The target is a EutP/PduV family microcompartment system protein from Propionibacteriaceae.

Target sequence: MTRAMLLGPIGCGKTTLAQALRGDERTELKTQAIVAEGDVIDTPGEYVEHGRFNHALLLTSHEADLALLLESAAGEESRVPPGFATMFTCPVLGVVTKVDIAPDDGIRMARERLENAAVAEIVETSAVTGQGIVELGDAMARLAAEGVA

Starting minibinder: SRFERERRRVRKMAKEMLRVFEELKKKYGDDSEKIIEELRKAIEKYDMVSDFRKGMILAAFEIAVEDEDPKARRKFLRKLEELAQ

Structure prediction before any mutation:
Amino acid sequence: MTRAMLLGPIGCGKTTLAQALRGDERTELKTQAIVAEGDVIDTPGEYVEHGRFNHALLLTSHEADLALLLESAAGEESRVPPGFATMFTCPVLGVVTKVDIAPDDGIRMARERLENAAVAEIVETSAVTGQGIVELGDAMARLAAEGVA
Amino acid sequence: SRFERERRRVRKMAKEMLRVFEELKKKYGDDSEKIIEELRKAIEKYDMVSDFRKGMILAAFEIAVEDEDPKARRKFLRKLEELAQ
């Protein structure tokens, strides 16, 4: 049973993915709760104003079994910084979303952003078609168990 | 690589900030607000590290200093120490 955070740029499909995980019986039994959703924001000069938000995210990662960091394959702009995943106290699983509508190179670019963020592994998904959702559920369970070490 | 360069910069900053943190604890004791205020000032000089990373590192220090749960305080201090390695 897995408590997960959902993180990612605005518009990357966090809510749709959460619904897919809850609505699929094969993943619902593996995913106990989505405990937080957070937008990734890197606005120059504003880190002090985001401090309480950052504080809440880190505290939630203390209580979560893992985090999901989403990147859209659909070509939307992303500002996820290099090494983003290294700040959290739980494992971070990368999720490429919207693969069903990905333009040429969309999946590759999303994977590259997730690799630069230093995520533990990457799963490609479409919440609309269900592609990759069972694989995502399996990866979530595996990483949550491995994070005890 | 770009990730390797960022990691080196963050490592250096984390090491220096942990040293500052130890000095502030000796000077101000349990005055968490003063310790956090001084950490916020000290982190400003690292203009080669993104504002996001500085904000998150500052948030981790805030948790390590003032969170009511001692497990959270220890866990985030260990995270900061890991970043310094």
């Amino acid at each position: 049973m897995t408590r997960a955070m959902l993180l990612g740029p605005i518009g990357c499909g966090k809510t749709t993915l959460a619904q897919a995980l809850r609505g699929d019986e094969r993943t619902e039994l593996k995913t106990q709760a989505i405990v937080a959703e957070g937008d990734v924001i890197d606005t120059p000069g504003e880190y002090v104003e985001h401090g309480r938000f950052n504080h809440a995210l880190l505290l939630t990662s203390h209580e979560a079994d893992l985090a999901l960091l989403l990147e859209s394959a659909a070509g939307e702009e992303s500002r996820v910084p290099p090494g983003f995943a290294t700040m959290f106290t739980c494992p971070v699983l990368g999720v490429v979303t919207k693969v069903d509508i990905a333009p040429d190179d969309g999946i590759r670019m999303a994977r590259e952003r997730l690799e630069n963020a230093a995520v533990a592994e990457i799963v490609e998904t479409s919440a609309v078609t269900g592609q990759g959702i069972v694989e995502l559920g399996d990866a979530m369970a595996r990483l949550a168990a491995e994070g005890v070490a | 690589s770009r990730f390797e360069r960022e990691r080196r910069r963050v490592r250096k900053m984390a090491k220096e900030m942990l040293r500052v943190f130890e000095e502030l604890k000796k000077k101000y004791g349990d005055d968490s607000e003063k310790i956090i205020e001084e950490l916020r000032k000290a982190i400003e000089k690292y203009d080669m590290v993104s504002d996001f990373r500085k904000g998150m590192i500052l948030a981790a220090f805030e948790i390590a200093v003032e969170d009511e749960d001692p497990k959270a305080r220890r866990k985030f201090l260990r995270k900061l120490e890991e970043l310094a390695q």

All structures and binding effects described here are computed rather than measured, and the predictions may be mistaken.

The first design changes D to E at position 51, in the binder's third helix, where the aspartate rests against the target's P44 and Y47. It ranks about level with the starting sequence, which remains the parent. The glutamate lies against the target's V48 instead. It keeps the negative charge and adds a carbon of reach, apparently trading one contact for another of similar value.

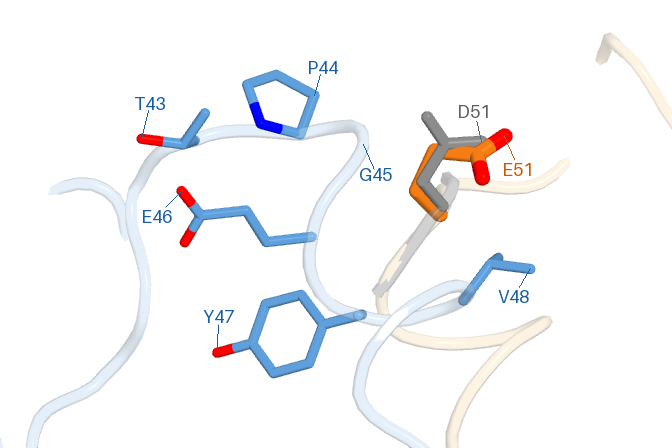
D to E at position 51 near the target's P44, Y47 and V48, with the old side chain in gray, the new one in orange and target residues in blue. In every panel, a dashed line is a polar contact in that particular model; the description keeps to bonds found in a majority of the models.

In the binder's fourth helix, F76 sits against the target's L58, H62 and T89. The next design replaces F with L at this position, and it ranks worse. The model cannot place this binder on the target with confidence. Leucine is still hydrophobic, so the site probably depends on the size or flat shape of the aromatic ring.

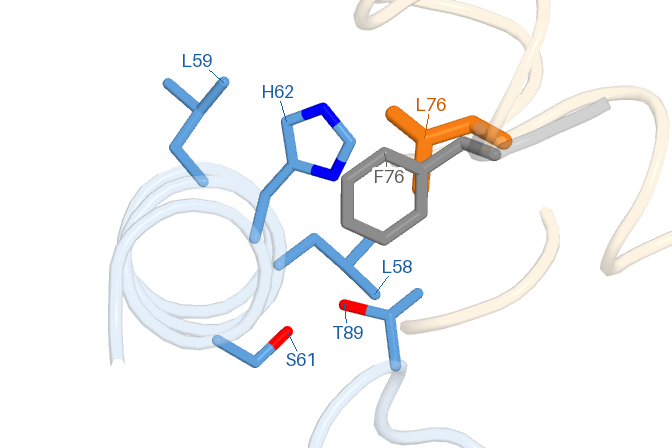
F to L at position 76, with the target's L58, H62 and T89.

Next comes I to K at position 63, a third-helix residue that contacts H55, L58 and L59 on a target helix. The ranking is far worse, and no reliable bound arrangement emerges. A likely reason is that lysine brings a charge to a pair of leucines that cannot compensate for it, while giving up isoleucine's compact nonpolar bulk.

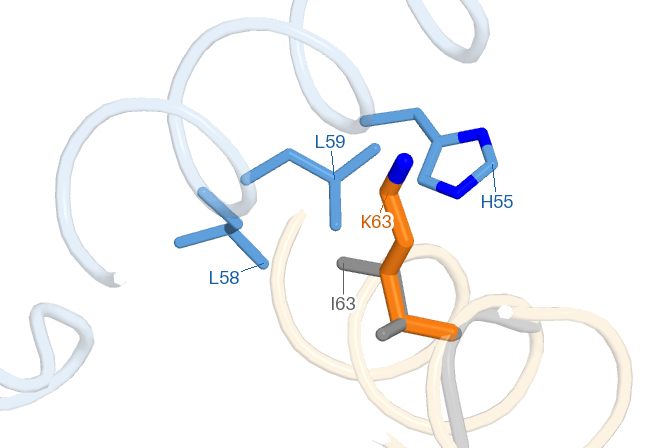
I to K at position 63, overlaid on the earlier design's pose beside the target's H55, L58 and L59.

One turn back along that binder helix, A59 touches the target's N54 and H55. Changing A to P at position 59 leaves the ranking essentially unchanged, and the replacement is not kept. Proline retains those contacts and reaches the target's G51. Hydrogen bonds also appear from the binder's G55 backbone to the target's N54, and from the binder's K75 to the target's H62. These gains may offset the strain that proline usually puts on a helix.

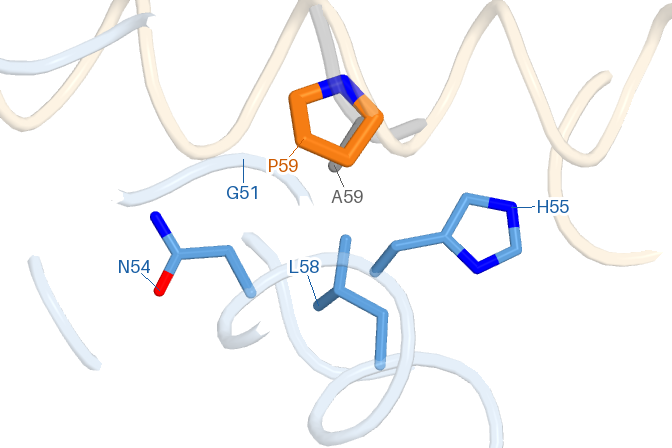
A to P at position 59, with the target's G51, N54 and H55.

The following design changes L to V at position 83, near the end of the fourth helix, where leucine leans on the target's M87. This one ranks better and becomes the parent sequence. Valine only grazes M87. The binder's R53 also loses its contact with M87 and its hydrogen bond to the target's G83 backbone, while the binder's K79 loses its bond to the target's T86 backbone. These losses do not explain the improvement.

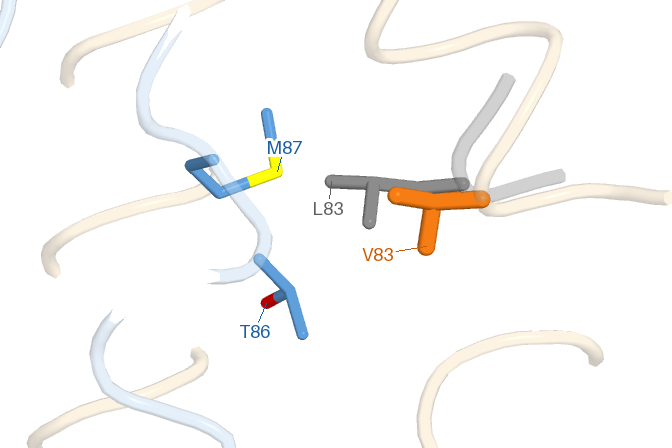
L to V at position 83, beside the target's T86 and M87.

Three replacements now come together: D to R at position 51, D to F at position 69 and F to L at position 76. In the parent, D51 contacts the target's P44, G45 and V48 and hydrogen-bonds to the G45 backbone. The binder's loop residue D69 brushes the target's H62, and F76 meets L58, H62 and T89. The combination ranks far worse, with no dependable placement on the target. Leucine at 76 was already unfavorable alone and plausibly contributes, but the effects of the other two cannot be separated.

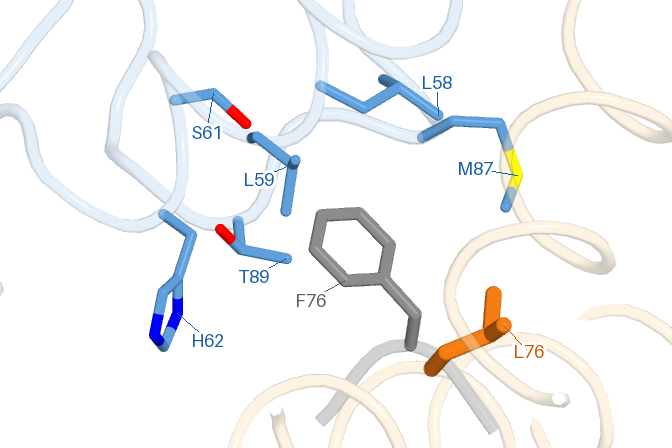
F to L at position 76, overlaid on the earlier design's pose near the target's L58, H62, M87 and T89.

Another design alters the third helix with K to P at position 54, A to L at position 60 and I to M at position 63. The lysine lightly touches the target's V48, the alanine skims its L58 and M87, and the isoleucine sits against its H55, L58 and L59. This design ranks far worse, and its bound position is uncertain. Proline could disturb the helix, leucine could crowd the interface, and methionine could fit less snugly than isoleucine. Any of these might be responsible.

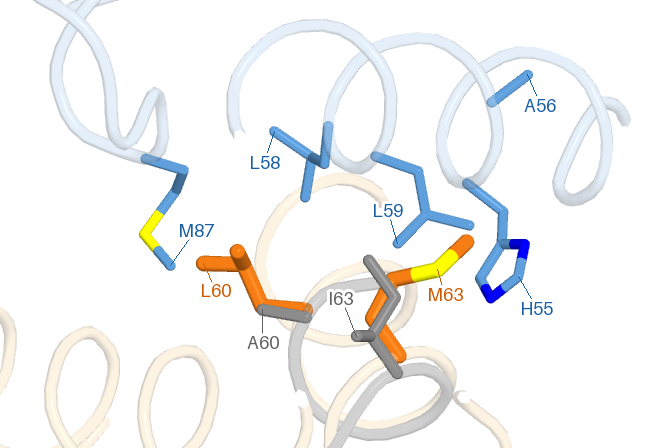
I to M at position 63 and A to L at position 60, overlaid on the earlier design's pose with the target's H55, L58, L59 and M87.

The next set is D to Y at position 51, F to H at position 52 and I to T at position 57. D51 has its contacts around the target's G45, F52 nestles against the target's Y47, P81 and F84, and I57 rests on the target's M87. Together they rank worse than the parent.

Tyrosine touches the target's P44, G45 and Y47 but lacks the backbone hydrogen bond. Histidine keeps P81 and picks up the target's D42, losing Y47 and F84. Threonine hardly reaches M87, although the binder's R53 regains contact with it. Weaker hydrophobic packing is a reasonable explanation, though no single replacement can be blamed.

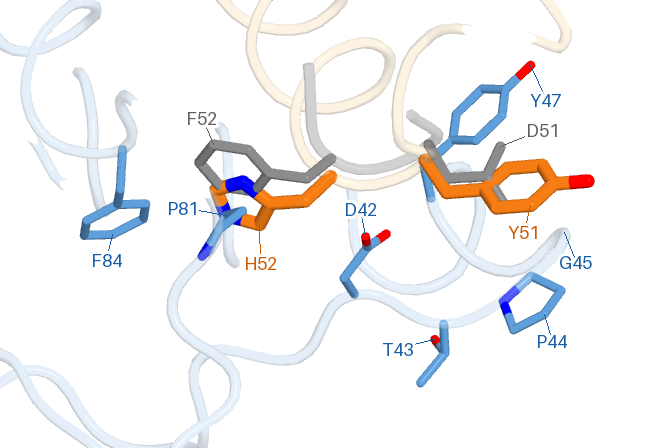
F to H at position 52 and D to Y at position 51, with the target's D42, P44, G45, Y47, P81 and F84.

On its own, I to M at position 57 changes the same neighbor of the target's M87. The result ranks far worse. Methionine makes only slight contact with M87, and the ranking falls even though the binder's R53 and K79 recover their hydrogen bonds to the target's G83 and T86 backbone. Since both threonine and methionine loosen this contact, isoleucine's particular combination of branching and nonpolar bulk seems to matter.

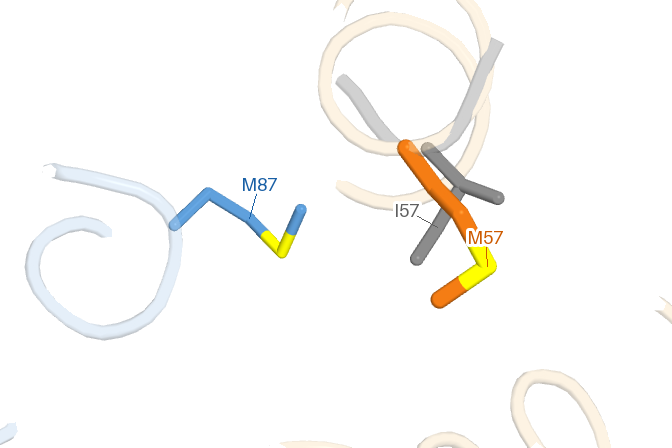
I to M at position 57, next to the target's M87.

The binder's R53, also in the third helix, hydrogen-bonds to the target's T86. With R changed to N at position 53, the design ranks far better and takes over as the parent sequence. Asparagine hydrogen-bonds to the backbone of the target's P82. Elsewhere, the binder's E62 now contacts and hydrogen-bonds to the target's H55, and the binder's V83 settles against T86. Swapping a long, charged side chain for a short, neutral one may let the surfaces seat more comfortably.

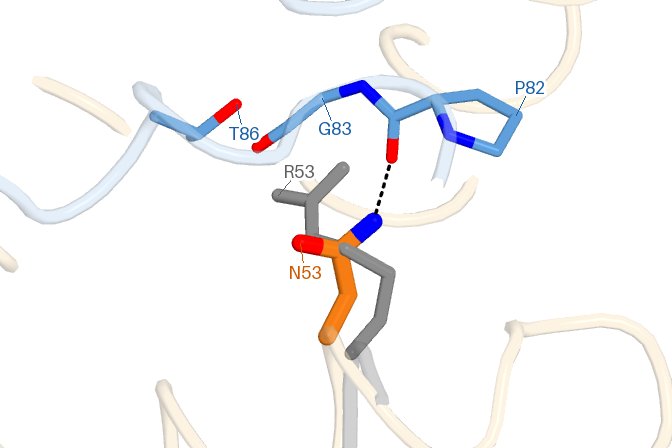
R to N at position 53, with the target's P82, G83 and T86.

In the first helix, R to E at position 7 reverses the charge of a residue that has no consistent contact with the target. The ranking hardly moves, so arginine stays. Glutamate does not engage the target either, which probably explains the tolerance. The binder's A72 loses contact with the target's H62 at no evident cost.

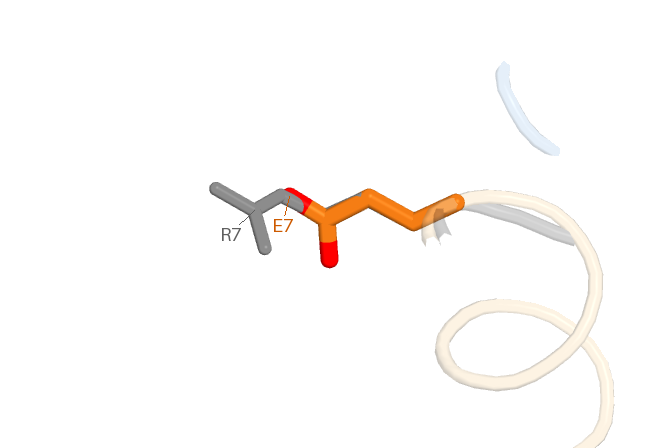
R to E at position 7, with no target residue near enough to draw.

The next replacement is I to T at position 63, where the parent's isoleucine lies against the target's L58 and L59. It ranks far worse, and the model finds no convincing way to seat the binder. Threonine branches like isoleucine but is smaller and carries a hydroxyl. Taken with the lysine result, this suggests that the leucines need a well-fitting nonpolar partner, and that branching alone is not enough.

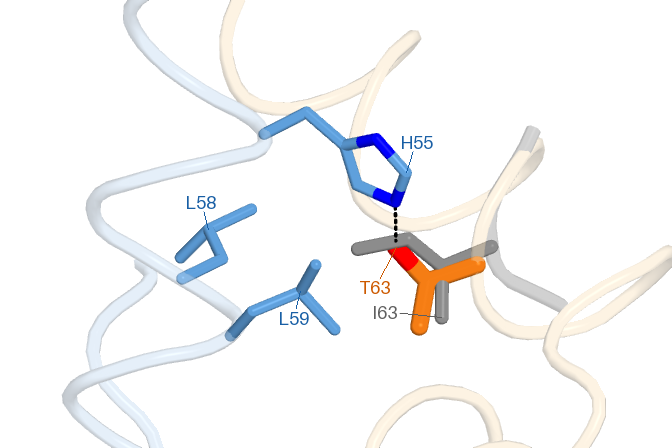
I to T at position 63, with the target's H55, L58 and L59.

F to E at position 76 puts an acid where the ring meets the target's L58, H62 and T89. This design ranks far worse than the parent. Glutamate touches and hydrogen-bonds to H62 but gives up L58 and T89. The binder's E62, A72 and L80 lose packing against the target's H55, H62 and M87, respectively, while its I43 gains contact with Y47 and its F52 with D42. The binder appears to shift, and the new hydrogen bonds evidently do not make up for the ring.

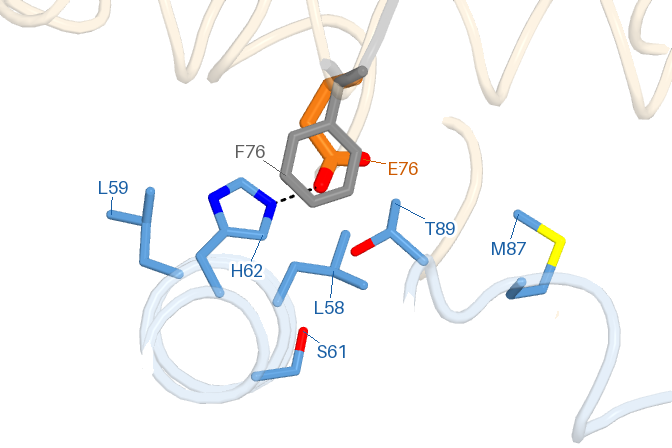
F to E at position 76, with the target's L58, H62, M87 and T89.

Another design combines E to M at position 6, D to E at position 51 and D to H at position 67. E6, in the first helix, has no lasting target contact. D51 now only skims the target's P44, G45, Y47 and V48, and the loop residue D67 brushes the target's L59. The trio ranks better, and all three enter the parent sequence.

Methionine reaches the target's P82, glutamate rests on V48, and histidine lies against L59. The binder's A59 also regains contact with the target's H55. Fuller coverage of nonpolar spots around the interface probably helps. Glutamate at 51 made little difference in an earlier parent, which hints at the other two without isolating either.

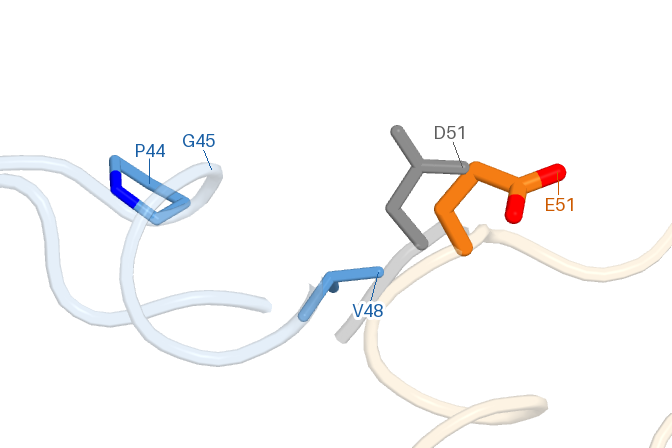
D to E at position 51, with the target's P44, G45 and V48.

Near the binder's N-terminus, F3 lies against the target's N116 and A118. The design with F to G at position 3 ranks worse. Glycine's backbone hydrogen-bonds to N116, but the side-chain packing is gone, and the binder's A72 again loses the target's H62. The lost ring surface is the likely cost, perhaps along with glycine's tendency to loosen a helix.

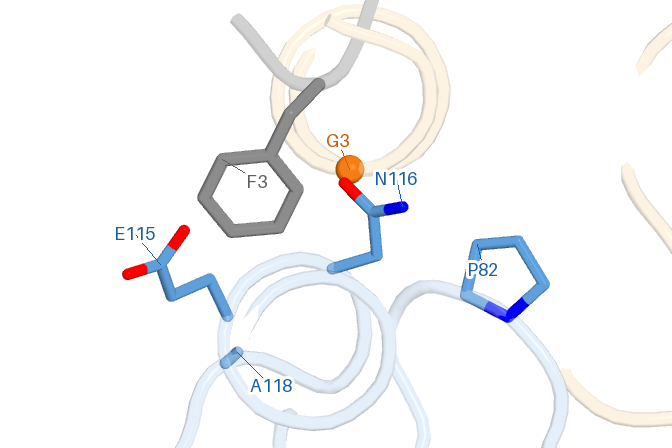
F to G at position 3, with the target's P82, N116 and A118.

Next door, the binder's R2 touched the target's P82 in the starting design but has no regular partner in the current parent. R to E at position 2 ranks about the same and is not carried forward. Glutamate also stays clear of the target, so the charge here seems to matter little.

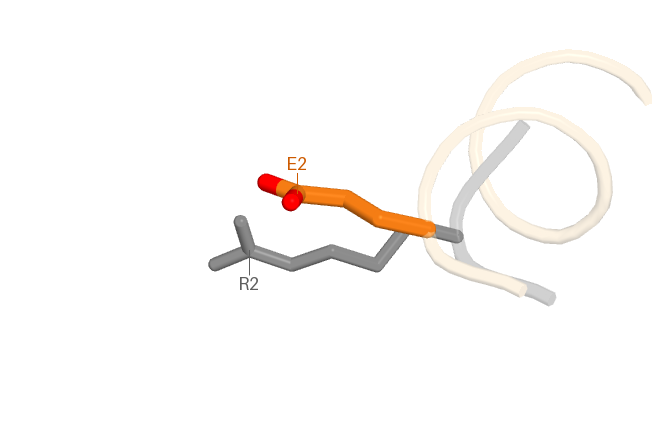
R to E at position 2, with no target residue close enough to show.

In the fourth helix, A to V at position 72 enlarges a side chain that touches the target's H62. The design ranks neither better nor worse, and alanine stays. Valine keeps the same partner, suggesting that there is room for the extra bulk but little to gain from it.

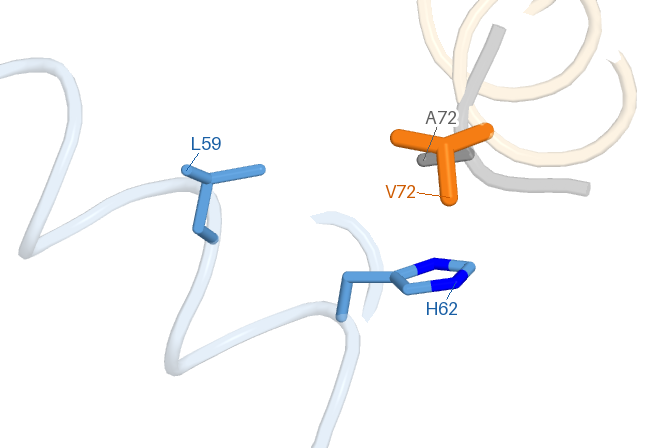
A to V at position 72, with the target's L59 and H62.

The best design overall carries E to M at position 6, D to E at position 51, R to N at position 53, D to H at position 67 and L to V at position 83. It ranks far better than the starting sequence, and its interface is predicted with confidence.

Final sequence: SRFERMRRRVRKMAKEMLRVFEELKKKYGDDSEKIIEELRKAIEKYDMVSEFNKGMILAAFEIAVEHEDPKARRKFLRKLEEVAQ

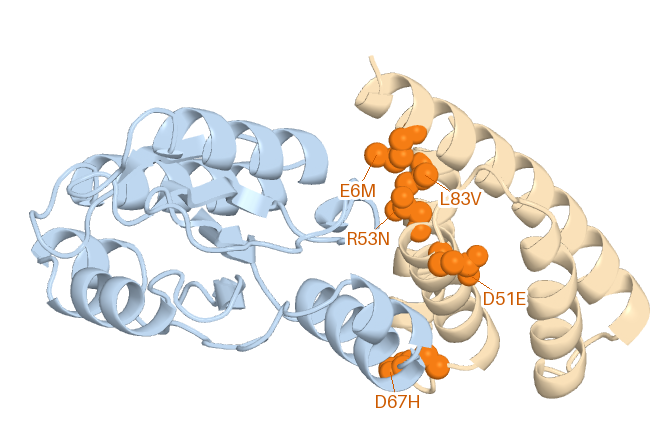
The whole final complex, with the target in pale blue, the binder in pale orange and side chains that differ from the start as orange spheres.

The predictions favor a closely fitted hydrophobic core on the binder's third and fourth helices. That means isoleucine at 63 against the target's L58 and L59, isoleucine at 57 against its M87, and phenylalanine at 76 across its L58, H62 and T89. The binder's M56 bridges L58 and M87, and its F52 meets Y47, P81 and F84, though neither was tested alone. Phenylalanine at 3 adds useful contact with the target's N116 and A118.

Around that core, the predictions prefer valine to leucine at binder position 83 and asparagine to arginine at 53, although the asparagine's hydrogen bond to P82 is not a steady feature of the final model. The binder's E62 and K79 supply hydrogen bonds to the target's H55 and F88 backbone. Methionine at 6, glutamate at 51 and histidine at 67 are favored as a group, covering the target's P82, V48 and L59. Binder positions 2, 7, 59 and 72 tolerate the replacements tried.

The changes to avoid, on these predictions, are charged or polar side chains in the core, hydrophobic substitutes of a different shape at 57 or 76, and trading a well-packed ring for a hydrogen bond.